The target is a peptidase A2 domain-containing protein from Thermomonosporaceae.

Target sequence: MSWNRIARVLAPAAVAAALAGSACVDNAEIVPAARSTHASVVTPAHRAAAADAVTVPLRIINRDGATIVLVPVSVNGYGPYEFILDTGASSSSVDRRLADRLGLPETGQSANVRGVGGTTVAPMVRLREWRVGGRPLRSRTLVVTDVGDDRVSGLLGSDELRRFGKVTVDYSRQRLVLHGA

Starting binder sequence: MMVFKGIYKDENGKPYFVFEYRDEDDDDSSIDFEFSDFKEFLRFLKEHGLLDLFTEEELEELRREAEQ

Computed backbone of the complex, before any changes:
């Protein structure tokens, strides 16, 4: 299995990093020395989490220059299954093999699925519930896709993550924090 | 949109790096990516095409702050 295909899923937004707030203003945002922005100086309260925040363990795999972030997800009360945490995907999906194994009924509709190998037309399936860290996810239909690895059960995209408001992916501690809003 | 937020300290005084992603259609949500290991931070920069935001001198400074 090639992890290079998965690594590209995380790369949408490289463009306007330091420039986002200063378009067409006086100076280029990335100005080295005298501007080594002490705005980046420590802010003690950054990591404070809401009292109801949920912490979910991640499994982070680094292989051949590609980083894959796996998050445990339950589907219809079964699992957990490892989904790729894909912040670059606007739509979440379930792998064909899991959908078949759980007998998830097809809705009769299809969707275009964009991946590294191009765009394909894929069926949509229905599920009763699915959860991460015990917290219910909102979508009741998912696109079926071929993730290409028997150990990966789908993609958890930004469409679901944004419903928690603030979300933190801690690479060093291998944790996902769902702040709950 | 990815924005480097800077270096922060946790409750134990330990430094970590933060990048923030915001969906342009939703100002009320964000995804923070946090790293307390410089090698992990550097790998993240490479994978997301963000290395060019920093000079070699700036990267060395960030490395020193992370490794103390």
């Amino acid at each position: 299995m090639s992890w290079n295909r998965i690594a590209r899923v995380l790369a949408p937004a490289a463009v306007a990093a330091a420039l986002a707030g200063s378009a067409c203003v006086d100076n280029a945002e990335i100005v080295p020395a005298a501007r080594s922005t002490h705005a980046s100086v420590v802010t003690p309260a950054h990591r404070a989490a809401a009292a109801d925040a949920v912490t979910v363990p991640l499994r982070i795999i680094n292989r051949d220059g590609a980083t894959i972030v796996l998050v445990p997800v339950s589907v219809n009360g079964y699992g957990p299954y490892e989904f790729i945490l894909d912040t670059g995907a606007s739509s979440s999906s379930v792998d064909r093999r899991l959908a078949d194994r759980l007998g998830l009924p097809e809705t009769g509709q299809s969707a275009n699925v964009r991946g590294v190998g191009g765009t394909t037309v894929a069926p949509m399936v229905r599920l009763r519930e699915w959860r991460v860290g015990g917290r219910p996810l909102r979508s009741r239909t998912l696109v079926v896709t071929d993730v290409g690895d028997d150990r990966v059960s789908g993609l958890l995209g930004s469409d679901e993550l944004r419903r928690f408001g603030k979300v933190t992916v801690d690479y060093s501690r291998q944790r996902l924090v769902l702040h709950g809003a | 949109m990815m924005v480097f937020k800077g270096i922060y300290k946790d409750e134990n005084g330990k430094p970590y790096f933060v990048f923030e992603y915001r969906d342009e259609d939703d100002d009320d949500s964000s995804i923070d990516f946090e790293f307390s290991d410089f090698k992990e931070f550097l790998r993240f920069l490479k994978e997301h095409g963000l290395l060019d935001l920093f000079t070699e001198e700036e990267l060395e400074e960030l490395r020193r702050e992370a490794e103390q």

Every structure and binding outcome described here is a computational prediction, not a measurement.

The first design changes binder Asp32 to His and Glu47 to Gln, and it ranks higher, becoming the parent for further mutations. In the third strand, His32 replaces a salt bridge to target Lys166 with packing and keeps the backbone hydrogen bonds to target Val167 and Val169. In the first helix, Gln47 preserves the contacts with target Ala66 and Thr67. Neither site appears to need a negative charge.

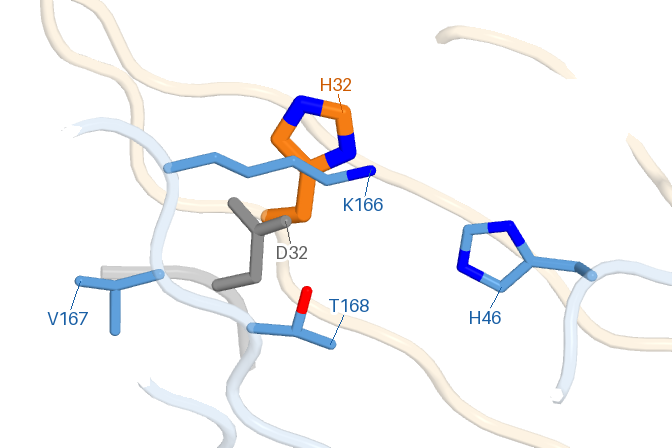
Asp32 to His, with the old side chain gray, the new one orange, and target His46, Lys166, Val167 and Thr168 blue. Only one of the repeated predictions is pictured each time, with dashes for its possible hydrogen bonds; only those that persist from model to model count as bonds in the text.

With Met1 to Trp and Phe35 to Leu, predicted binding is weaker, and the parent stays. The N-terminal tryptophan gains contact with target Arg8. Leu35, in the third strand, still meets target Tyr171 but may cover its ring less well than phenylalanine does, and binder Ser36 and Glu40 lose their hydrogen bonds to target Ser172.

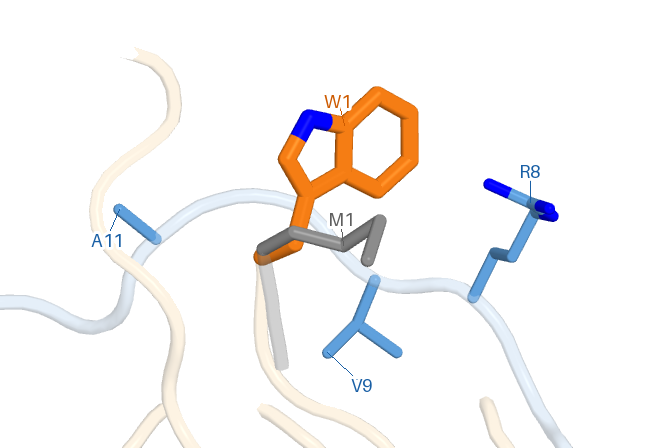
Met1 to Trp near target Arg8, Val9 and Ala11, with the old binder overlaid on the new pose.

Pairing Phe35 to Leu with Glu58 to Ser gives a far poorer predicted binder, which is discarded. Glu58, in the second helix, has only a glancing contact with target Arg35 to lose. The same hydrogen bonds to target Ser172 disappear, and binder Phe44 leaves target Tyr171. Leu35 is the shared suspect, although it is never tested alone.

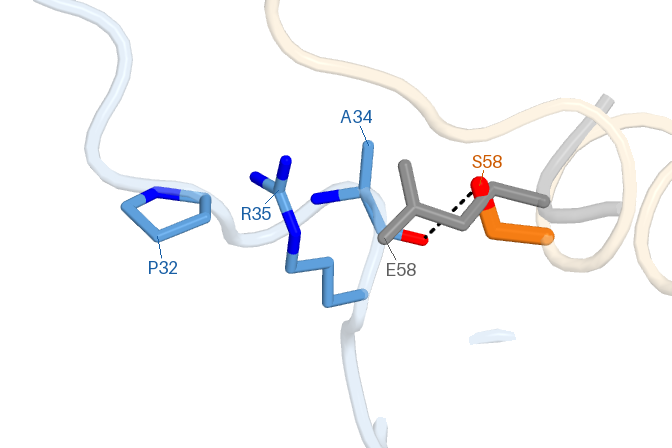
Glu58 to Ser near target Pro32, Ala34 and Arg35.

Met2 to Trp with Tyr21 to Trp ranks lower and is set aside. These positions in the first two strands have no stable target contact in the parent. Trp2 now grazes target Thr87 and Trp21 rests against target Ser158, but the binder shifts and its Asp26 loses a salt bridge to target Arg162. Added contact need not mean a better fit.

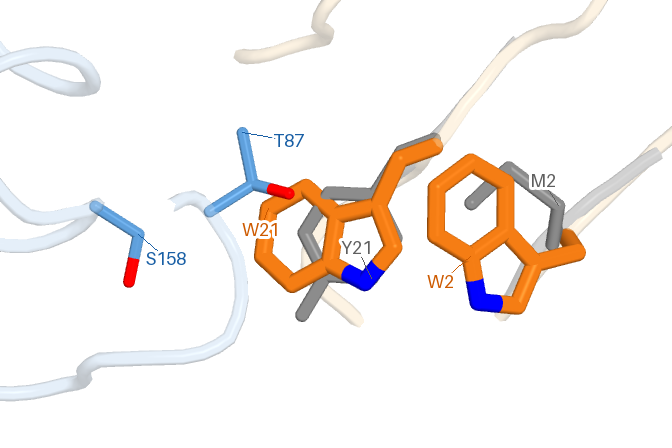
Met2 to Trp and Tyr21 to Trp near target Thr87 and Ser158, with the old binder overlaid.

On changing Tyr8 to Ala and Phe33 to Gln, predicted affinity decreases sharply, so neither is kept. Ala8 gives up the first strand's contact with target Val42. Phe33, in the third strand, lies against target Thr87, Val169 and Tyr171, whereas glutamine hydrogen-bonds to the threonine and tyrosine but loses the valine. Polar bonds may be a poor substitute for nonpolar packing here.

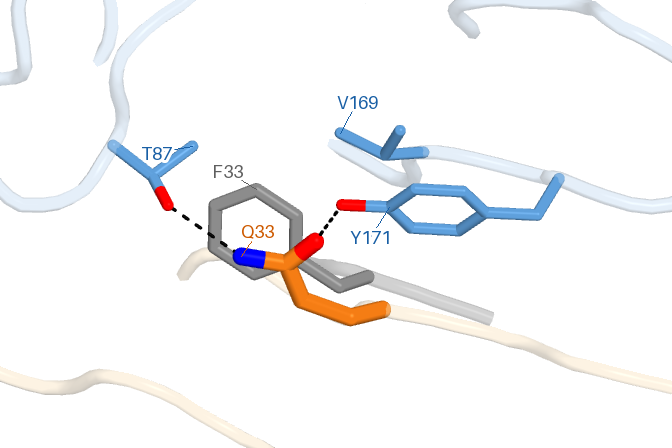
Phe33 to Gln beside target Thr87, Val169 and Tyr171.

The combination of Phe33 to Val and Glu34 to Thr is predicted to be very harmful and is dropped. Val33 reaches the same target residues as phenylalanine, but probably fills the space less fully. Thr34 keeps the backbone pairing while losing the packing against target Thr168. Both residues generally suit strands, so side-chain reach may be what is missing.

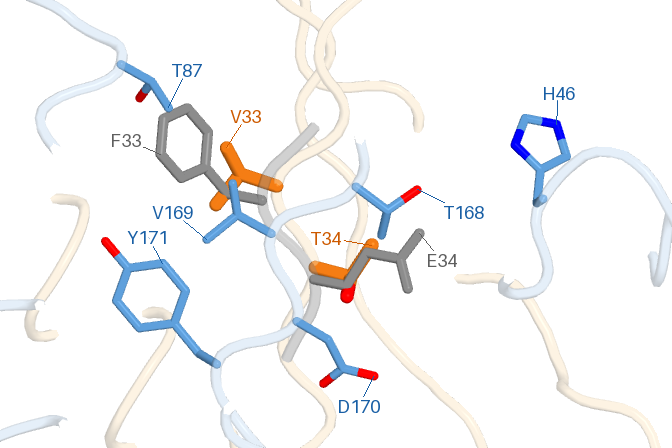
Phe33 to Val and Glu34 to Thr near target Thr87, Thr168, Val169, Asp170 and Tyr171.

A design carrying Ser36 to Leu, Glu40 to Val and His48 to Tyr ranks lower, leaving the parent in place. Loop residue Leu36 adds packing against target Ser172 and Arg173. In the first helix, Tyr48 reaches target Pro12, while Val40 keeps target Tyr171 but loses contact with Ser172. The binder also shifts, and no single cause stands out.

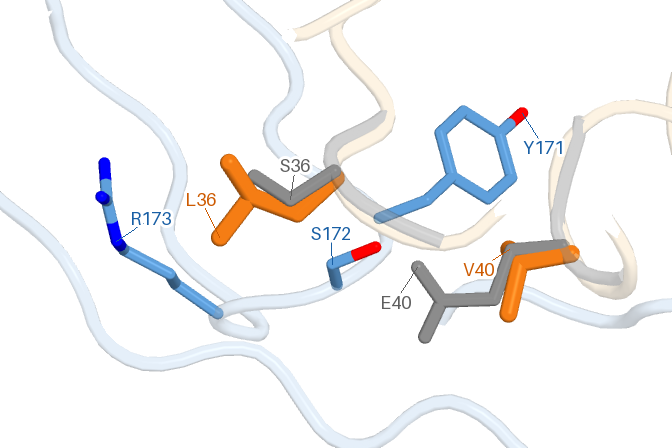
Ser36 to Leu and Glu40 to Val near target Tyr171, Ser172 and Arg173, with the old binder overlaid.

With Phe4 to Leu, Glu34 to Arg and Glu40 to Arg, predicted binding is much weaker, and the parent stays. Neither residue at binder position 4 holds a target contact, and Arg40 still meets target Tyr171. Arg34 turns a likely repulsion from target Asp170 into a salt bridge, but it loses target Thr168 and approaches the positive target Arg173. These costs may outweigh the new bridge.

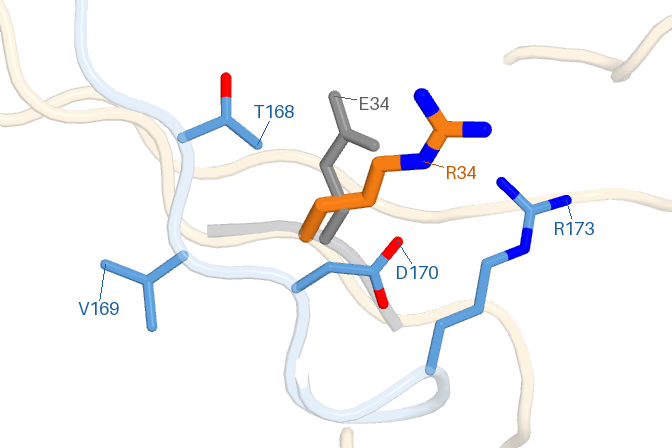
Glu34 to Arg near target Thr168, Val169, Asp170 and Arg173, with the old binder overlaid.

Tyr8 to Glu with Glu24 to Pro gives a better predicted binder, which becomes the parent. Glu8 loses the tyrosine's contact with target Val42, and loop position 24 has no lasting contact before or after. The contacts do not explain the gain, though proline may stiffen the loop.

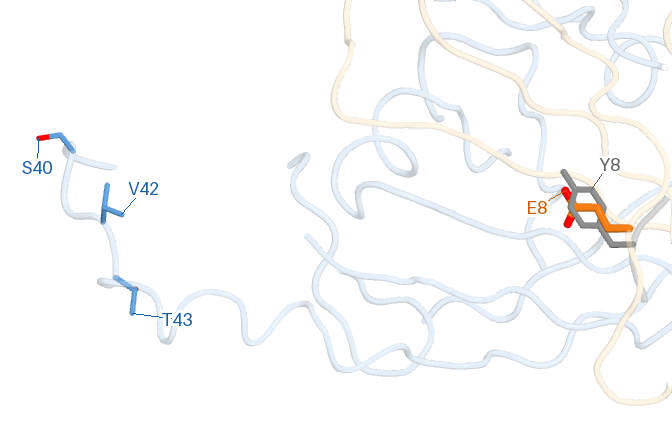
Tyr8 to Glu near target Ser40, Val42 and Thr43.

After Asp26 to Tyr and Asp27 to Pro, predicted affinity increases, and both loop mutations carry forward. Asp26 only brushes target Arg162 in the parent, whereas Tyr26 packs against it, as aromatic rings often do with arginine. Pro27 makes no stable contact and could act through loop shape.

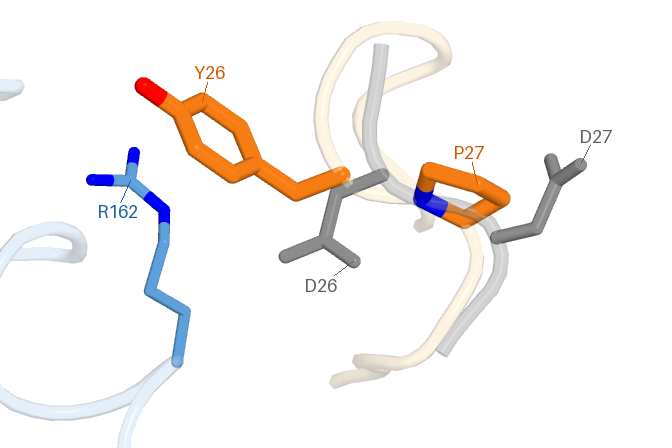
Asp26 to Tyr and Asp27 to Pro near target Arg162, with the old binder overlaid.

Together, Arg43 to Glu and Leu62 to Gln are predicted to be harmful and are not retained. In the first helix, Glu43 loses the arginine's hydrogen bond and packing with target Asn62. In the second, Gln62 loses the leucine's contact with target Trp3, which binder Ile7 also leaves. The lost hydrophobic cover is a plausible cause, but the charge reversal may contribute.

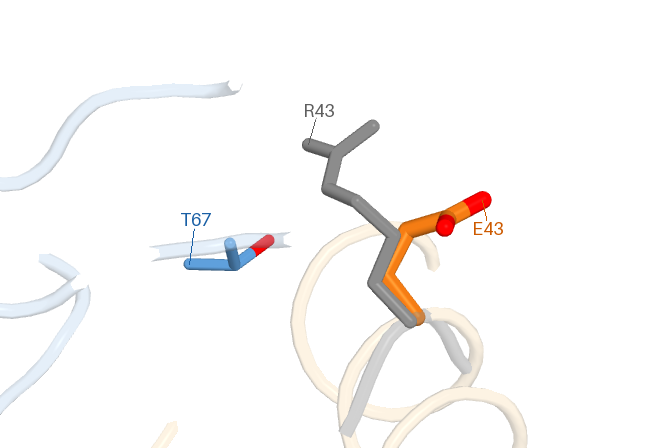
Arg43 to Glu near target Thr67, with the old binder overlaid.

The design with Ser29 to Ala, Glu34 to Ile and Glu40 to Arg ranks higher and becomes the parent. Loop residue Ala29 keeps target Arg162 but loses Gly165, while Arg40 stays on target Tyr171 without the glutamate's hydrogen bond to Ser172. Ile34 retains the backbone pairing and packs against target Thr168 and Asp170. It may help by removing a like charge beside that aspartate while preserving packing that threonine and arginine both lose.

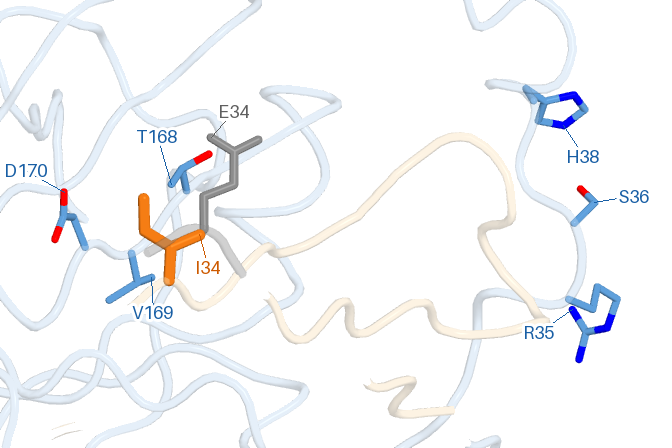
Glu34 to Ile near target residues including Thr168, Val169 and Asp170.

Asp37 to Gln with Glu58 to Trp ranks far lower and is discarded. Asp37, in the loop after the third strand, hydrogen-bonds to target Ser172, which glutamine scarcely reaches. In this parent, Glu58 lies against target Trp3 and forms a salt bridge with target Arg8. Tryptophan does neither, and binder Leu62 also loses target Trp3. Either site could account for the drop.

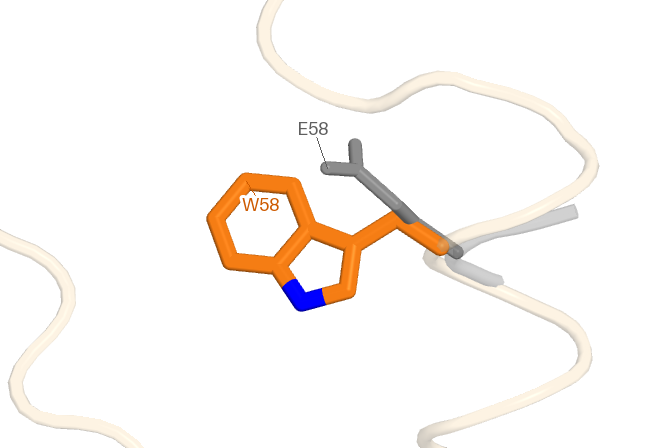
Glu58 to Trp, with the old binder overlaid and no target residue near enough to draw.

Arg40 to Gln and Arg43 to Ile are jointly predicted to be harmless, but bring no clear gain, so the parent stays. Gln40 keeps target Tyr171 and hydrogen-bonds to target Asn62 and Thr67. Ile43 trades target Asn62 for Ala66, and binder Gln47 loses a hydrogen bond to target Thr67. Gains and losses along this helix seem to balance.

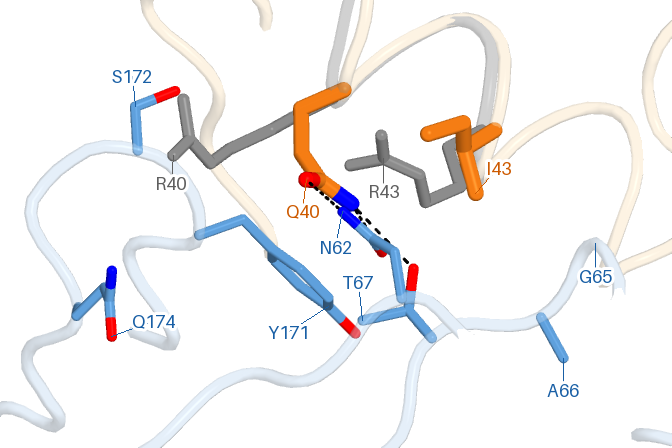
Arg40 to Gln and Arg43 to Ile near target Asn62, Ala66, Thr67 and Tyr171.

With Asp25 to Thr and Glu65 to Val, predicted affinity is essentially unchanged, and the parent is retained. Loop position 25 has no stable contact either way, and the second helix loses only the faint touch of Glu65 on target Trp3. Both positions appear peripheral.

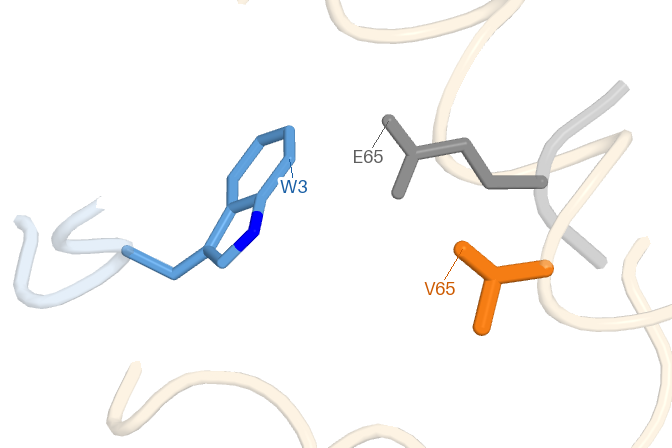
Glu65 to Val near target Trp3.

The best design ranks far higher than the start, and its interface is predicted with confidence. It carries Tyr8 to Glu, Glu24 to Pro, Asp26 to Tyr, Asp27 to Pro, Ser29 to Ala, Asp32 to His, Glu34 to Ile, Glu40 to Arg and Glu47 to Gln.

Final binder sequence: MMVFKGIEKDENGKPYFVFEYRDPDYPDASIHFIFSDFKRFLRFLKQHGLLDLFTEEELEELRREAEQ

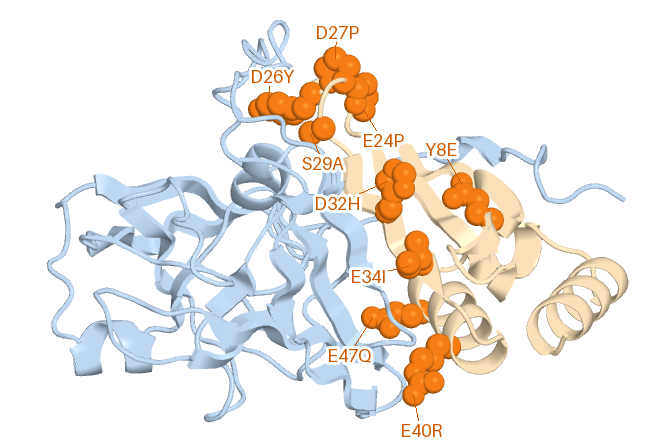
The final complex, with the target pale blue, the binder pale orange and the mutated side chains as orange spheres.

The predictions favor a binder whose residues 30, 32 and 34 pair through the backbone with the target from Gly165 to Tyr171. Because mutations come in groups, individual side-chain preferences are inferences. They point to phenylalanine at binder positions 33 and 35 against target Tyr171, an uncharged packing residue such as isoleucine at 34, and aspartate at 37 to bond with target Ser172. Tyrosine at 26, in a proline-containing loop, suits target Arg162.

The binder's first helix contacts target Asn62, Ala66, Thr67 and Tyr171 through positions 40, 43, 44 and 47, and tolerates some exchange of hydrogen-bonding roles. The target's N-terminal segment pairs with the binder's first strand, with binder Leu62 against target Trp3 and binder Glu58 beside target Arg8. The predictions disfavor smaller or polar replacements for the two phenylalanines, threonine or arginine at 34, and new bulk that comes at the expense of existing contacts.